The target is a putative beta-lactamase-inhibitor-like PepSY-like domain-containing protein from Bacteroidota.

Target sequence: MKNLILVAAMAISAVGFAQTKDKKEVPKVVKEAFQKEYPNTKVKWDVEKDGFEAEFKMNGKEASADYDKAGHKLATEIEISKTEFPAKALAYIATTYPNKKIKETAKITDNKNVITYEAEVKIDGKDSDLIFDASGNFLKRK

Starting minibinder sequence: ELYLDPRAQARLIRRLLAVIEYLYENGGDPEHIQQLLDTVQAVMDGESVDDIADAFQEVSDKLDKSGDEELLELLRNVRRFLRRVWRRQ

Computed backbone of the complex, before any changes:
Amino acid sequence: MKNLILVAAMAISAVGFAQTKDKKEVPKVVKEAFQKEYPNTKVKWDVEKDGFEAEFKMNGKEASADYDKAGHKLATEIEISKTEFPAKALAYIATTYPNKKIKETAKITDNKNVITYEAEVKIDGKDSDLIFDASGNFLKRK
Amino acid sequence: ELYLDPRAQARLIRRLLAVIEYLYENGGDPEHIQQLLDTVQAVMDGESVDDIADAFQEVSDKLDKSGDEELLELLRNVRRFLRRVWRRQ
Repeated sequence: MKNLILVAAMAISAVGFAQTKDKKEVPKVVKEAFQKEYPNTKVKWDVEKDGFEAEFKMNGKEASADYDKAGHKLATEIEISKTEFPAKALAYIATTYPNKKIKETAKITDNKNVITYEAEVKIDGKDSDLIFDASGNFLKRK
Repeated sequence: ELYLDPRAQARLIRRLLAVIEYLYENGGDPEHIQQLLDTVQAVMDGESVDDIADAFQEVSDKLDKSGDEELLELLRNVRRFLRRVWRRQ
């Protein structure tokens, strides 16, 4: 109990400090690029060493978009339903990892409009990401 | 080994605390809350992303069995953050 309260207090303080820092570092051009593409969308910004990540929701599902400091969008990730996931990729998972639960499915679009799909599947007790190209061909497991 | 910088650590802690707060406010199992706080401590201690993910996996598996969609969404926020860290390799 005593250690629980101390850990919680320290963690709350660390979060508050980092959040204040992050707000000051997002360039106007990045915020404007987001607002232009995603009007009227509530956003939370994360500042990374080499870029900026917008966290938001689309149609009730989690989404993120990565930007460089000049406001160029580098990628988006959008949570999608299994019905929106490529059927070929679902078949690969069913064949290769039979009886495994697909916990999350997402669509990633890069800055050249190349689409990949990711599925989170528990394999041997560990959540793994299975990555597929736009046609549903398996690329790699992470 | 992949490690989080201090800003990434704070962002992961924020997501873990959201799960803890939800569980505390909704009568969650104290043992699960303690496991999540142990995961927060692992982040603060600068453990590797793999070790943090393993610690989170243990409690996340227990919590995934709930029918509580809000809790499940909070758990997905943590998993999504970890996946983004891995993707940026």

All structures and binding effects here are computed predictions, not experimental measurements.

Are R11→P and Q57→H together predicted to weaken the starting binder? No, computed binding is about unchanged, and the start remains the current lead. Proline gives up salt bridges to target D22 and D46, while histidine loses the hydrogen bonds to target D127 but still rests against it. New contacts from binder D5 and R7 to target K49 may compensate.

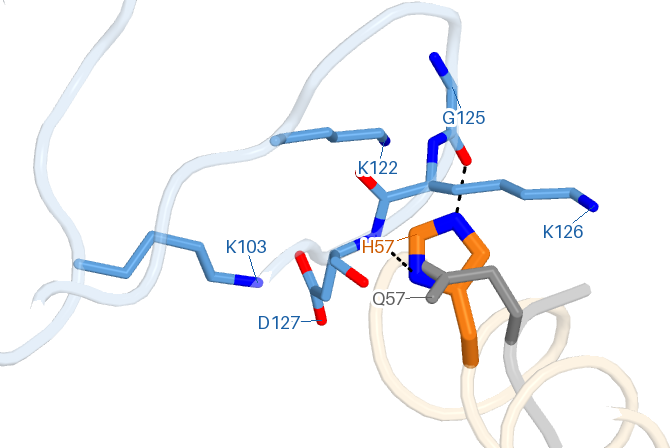
Q57→H near target K126 and D127, with the old side chain gray, the new one orange and target residues blue. The close-ups each come from a single predicted structure, whose polar contacts are dashed; the text follows the consensus of the predictions, so the two can differ.

Is R11→K an upgrade? No, more of a sidegrade in the predictions. Lysine on helix 1 stays against target D46 and trades salt bridges with target D22 and D46 for one with E48, apparently a fair exchange.

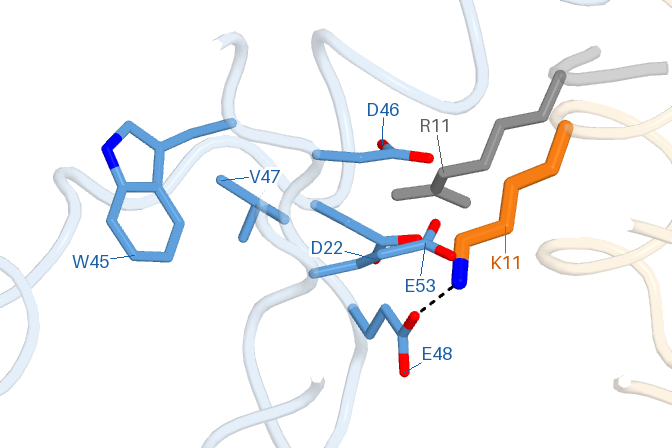
R11→K beside target D22, D46 and E48.

How is the R7→K mutant expected to bind compared with the current lead? It is predicted to bind about as well. The salt bridges to target D22 and E25 disappear, but so does a close approach to positively charged target K21, which may offset the loss.

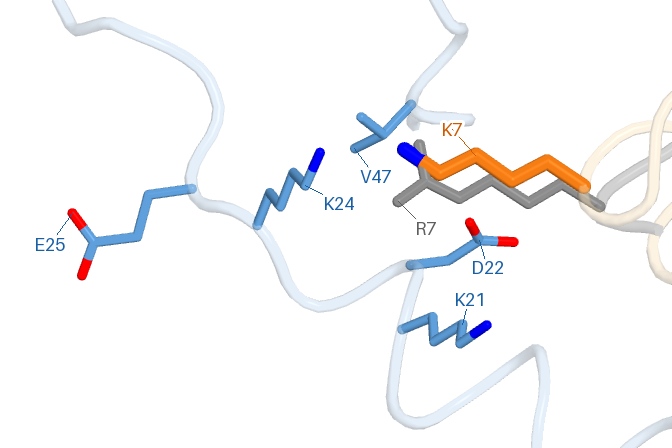
R7→K near target K21, D22 and E25.

Is the pair R14→F and R15→P expected to enhance or reduce affinity? It is expected to reduce it. Both arginines pair with target D46 and E55 in the current lead. The mutant cannot be placed reliably, so its contacts are unknown. Lost charge pairing or a proline disrupting helix 1 could be responsible.

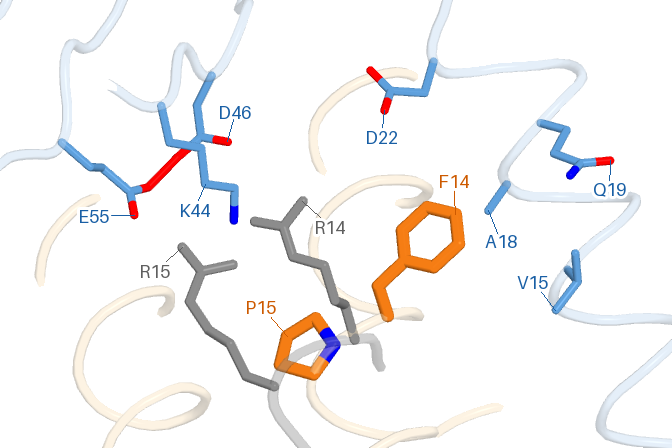
R14→F and R15→P with target V15, D46 and E55.

Would the D61→L mutant be expected to bind less well than the current lead? No, comparable binding is predicted. On helix 3, a salt bridge to target K122 gives way to packing against target K122 and G125, which plausibly makes up the difference.

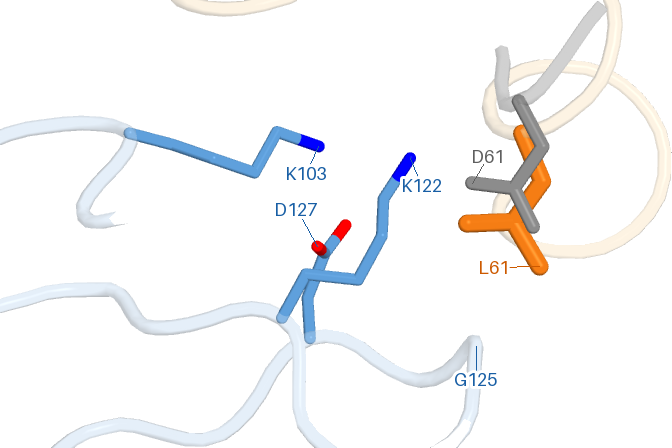
D61→L beside target K122 and G125.

Is R7→M predicted to make this a weaker binder? No, modelled binding is essentially unchanged. Methionine drops the salt bridges to target D22 and E25 and finds no lasting partner. Like the lysine mutant, it suggests that binder position 7 contributes little overall.

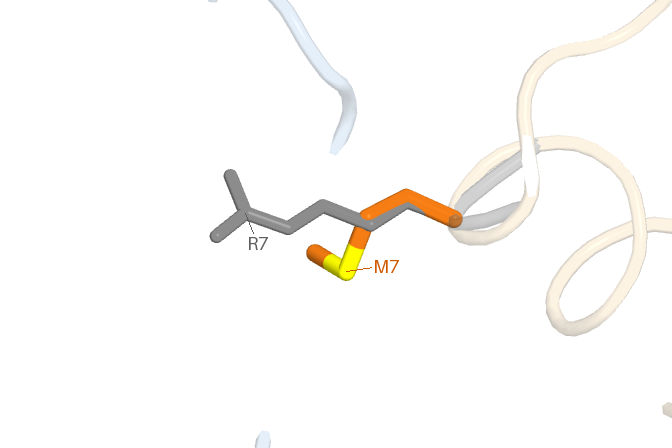
R7→M, with the old binder laid onto the new pose and no target residue close enough to draw.

Is D61→N an upgrade? Yes, a large predicted upgrade, and this mutant becomes the current lead. Asparagine exchanges the salt bridge for hydrogen bonds to target K122 and the backbone of target G125, while binder D64 picks up a salt bridge to that lysine. Leucine also removed the charge, without benefit, so the gain likely depends on the amide, which can both donate and accept hydrogen bonds.

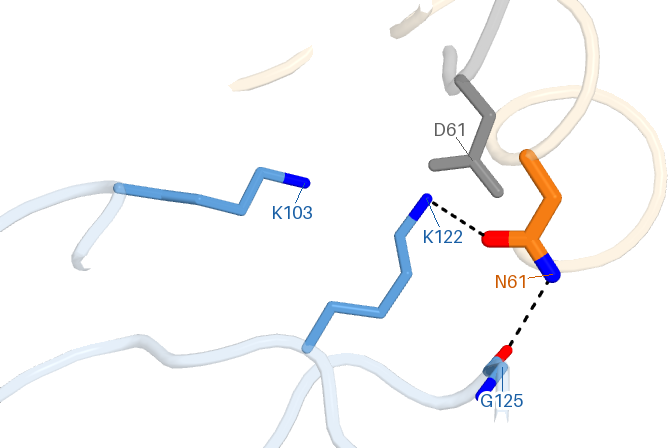
D61→N beside target K122 and G125.

How does the R76→Q mutant compare with the current lead? It is predicted to bind more tightly and takes over as lead, with N61 retained. The helix 4 arginine only grazes target K103 and E104, whereas glutamine settles against target E104 and hydrogen-bonds to it and to E120. A neutral group that fits seems more useful here than a poorly placed positive charge.

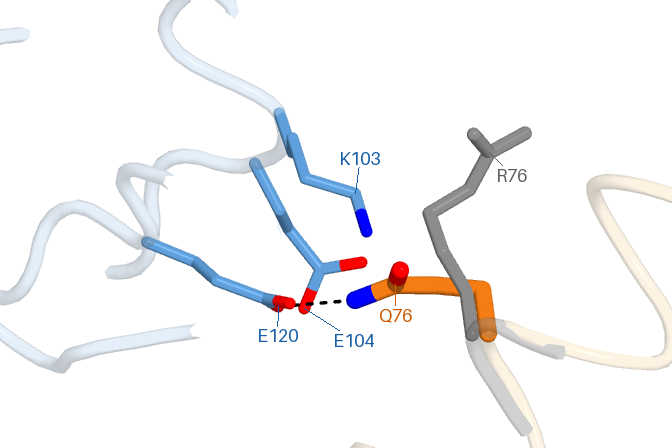
R76→Q near target K103, E104 and E120.

Is R14→I expected to enhance or reduce affinity? It is expected to do neither, so the lead stands. Isoleucine loses the salt bridge to target D46 but preserves packing on target V15 and removes a positive charge near target K44. These effects may cancel.

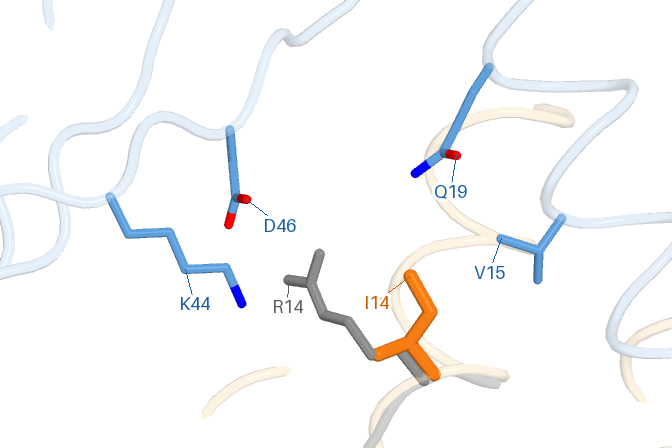
R14→I near target V15, K44 and D46.

Would weaker binding be expected from R84→K? No, similar binding is predicted, and arginine stays. Lysine on helix 4 keeps the salt bridge to target E53, switches from target E55 to D66, and hydrogen-bonds to target S64. This acidic sheet appears to offer partners for either positive side chain.

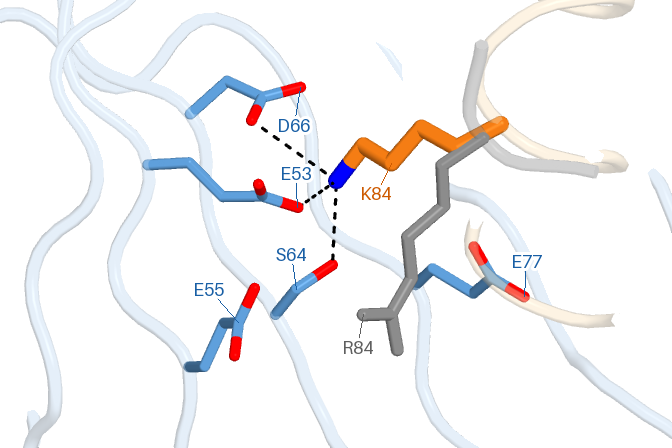
R84→K among target E53, E55, S64 and D66.

Is Q76→K expected to weaken the current lead? Yes, predicted binding is weaker. Lysine reaches the backbone of target K103 but forfeits glutamine's hydrogen bonds to target E104 and E120. Both positive residues fare worse than glutamine here, suggesting that those bonds matter more than charge.

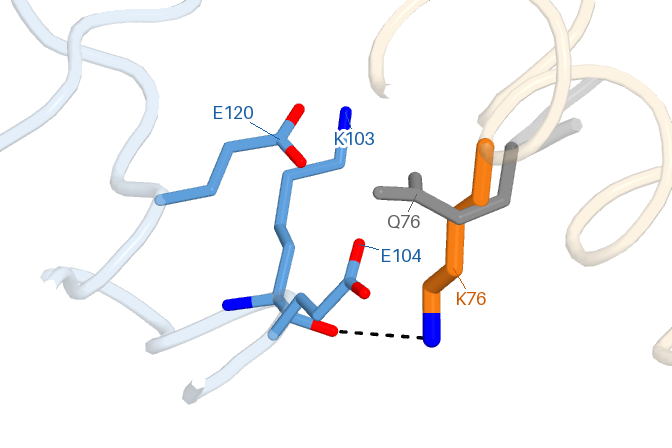
Q76→K near target K103, E104 and E120.

Is R11→L combined with R87→M an upgrade? No, it is a large predicted downgrade. Leucine touches target D46 and E48 without arginine's salt bridges, and methionine lies against target I131 instead of pairing with target E77 and E118. The earlier tolerance at binder position 11 casts suspicion on position 87, but neither replacement is tested alone.

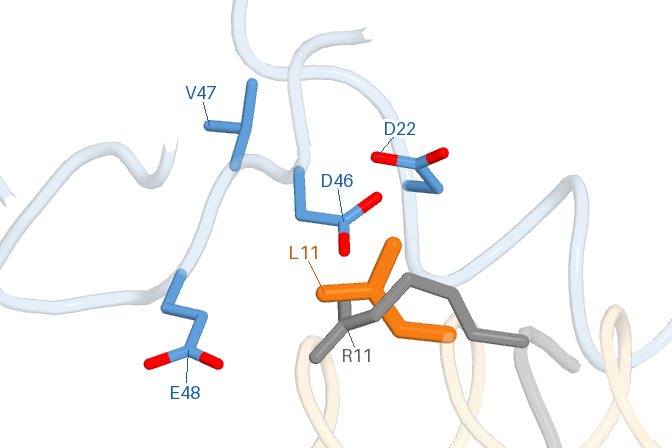
R11→L beside target D46, V47 and E48.

How is the R87→W mutant expected to bind relative to the current lead? It is predicted to bind more weakly. Near the end of helix 4, tryptophan lies against target I108 and hydrogen-bonds to target E118, but the salt bridges to target E77 and E118 are gone. Aromatic packing seems a poor substitute for charge beside these glutamates.

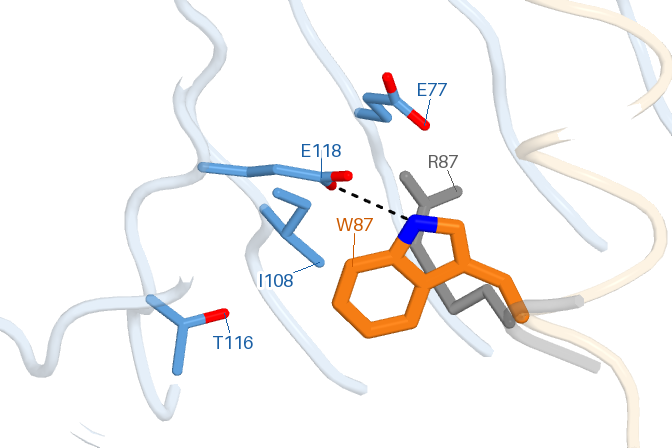
R87→W among target E77, I108 and E118.

Is Q57→F expected to raise or lower affinity? It is expected to lower it sharply. Glutamine nestles against the target stretch from G125 to D127 and hydrogen-bonds to both the backbone and side chain of D127, while phenylalanine merely brushes target K126. Histidine, tolerated in an earlier double mutant, lacked those bonds but kept touching D127, so the penalty may reflect losing the fit against that stretch altogether.

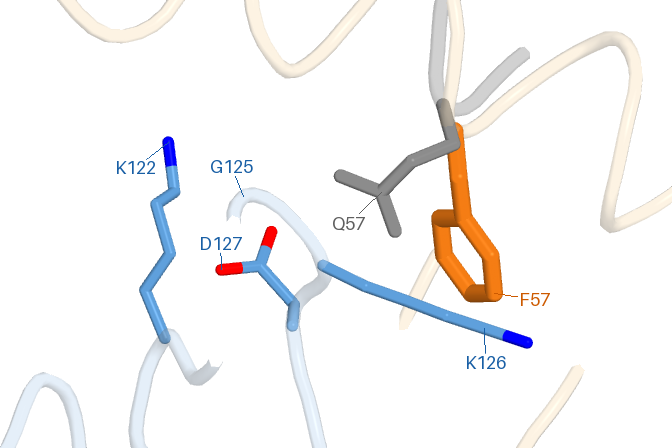
Q57→F beside target G125, K126 and D127.

Would a mutant with D64→E and R88→K be expected to bind less well? No, better binding is predicted, and both replacements enter the current lead. Binder E64 keeps the salt bridges to target K103 and K122, though it sits near the like charge of target D127. Binder K88 keeps those to target E48, E53 and D66. With the same partners before and after, the contacts do not explain the gain, and neither replacement can take sole credit.

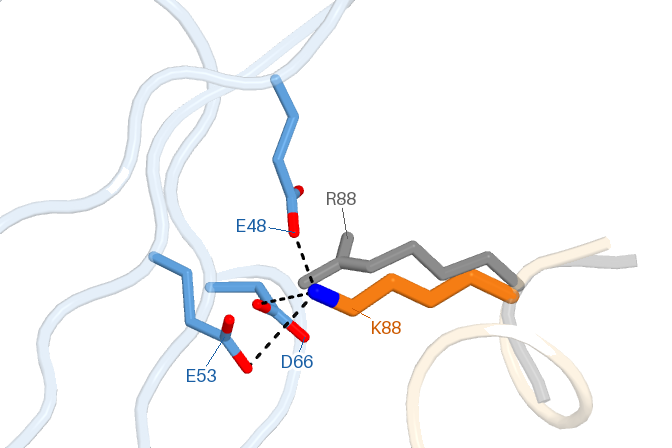
R88→K among target E48, E53 and D66.

Is R84→K predicted to weaken this new lead? No, computed binding is again about the same, and arginine is retained. Lysine holds on to target E53 and adds a hydrogen bond to target S64, but loses the salt bridges to target E55 and E77. Binder K88 also loses its pairing with target E53. The exact partners of position 84 appear to matter little.

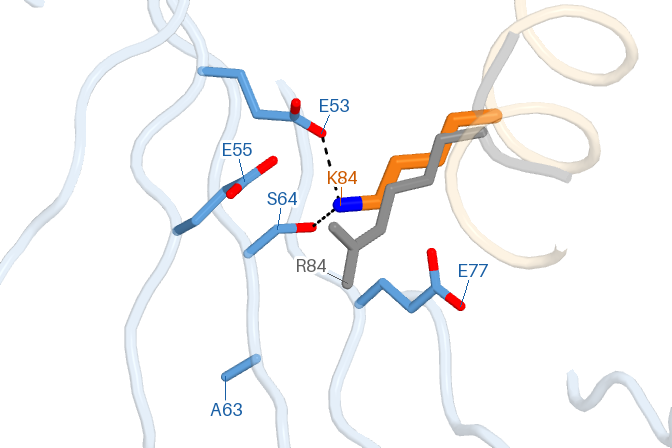
R84→K near target E53, E55, S64 and E77.

Is R80→H an upgrade? No, a large downgrade is predicted. In the middle of helix 4, arginine lies against target E62 and forms salt bridges with target E79 and E104. The shorter, mostly neutral histidine reaches only E104, and binder Q76 loses its hydrogen bonds to target E104 and E120. The damage probably extends across a shared polar network.

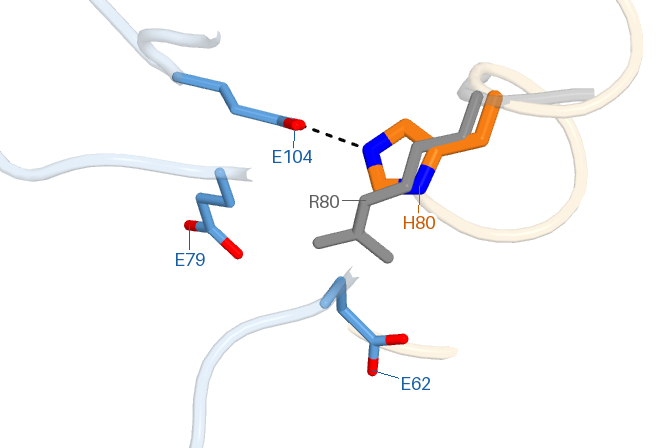
R80→H near target E62, E79 and E104.

The best design overall carries D61→N, D64→E, R76→Q and R88→K. It is predicted to bind far better than the start, with a confidently modelled interface.

Final sequence: ELYLDPRAQARLIRRLLAVIEYLYENGGDPEHIQQLLDTVQAVMDGESVDDIADAFQEVSNKLEKSGDEELLELLQNVRRFLRRVWRKQ

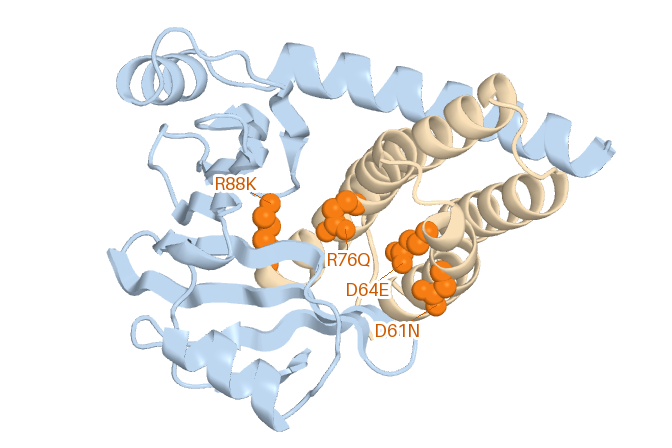
The final complex, with the target pale blue, the binder pale orange and side chains that differ from the start shown as orange spheres.

The predictions favor a binder whose helix 4 presents long, positive side chains to the target's acidic sheet. Arginine is preferred at binder positions 80 and 87, while either arginine or lysine serves at 84. Binder K88 and E64, the latter facing the target's lysines, are favored as a pair. Neutral amides do best at three binder positions: Q57 against target D127, N61 between target K122 and G125, and Q76 beside target E104 and E120.

Binder I13, L17, L37 and M44 cover the target's hydrophobic N-terminal helix, and binder R79 and R83 add salt bridges, although no mutant tests these positions. Binder positions 7, 11 and 14 tolerate some replacements without gaining from them. The predictions argue against aromatic rings in the form of F57, H80 or W87, against a positive residue at 76, and against the combinations of F14 with P15 and L11 with M87.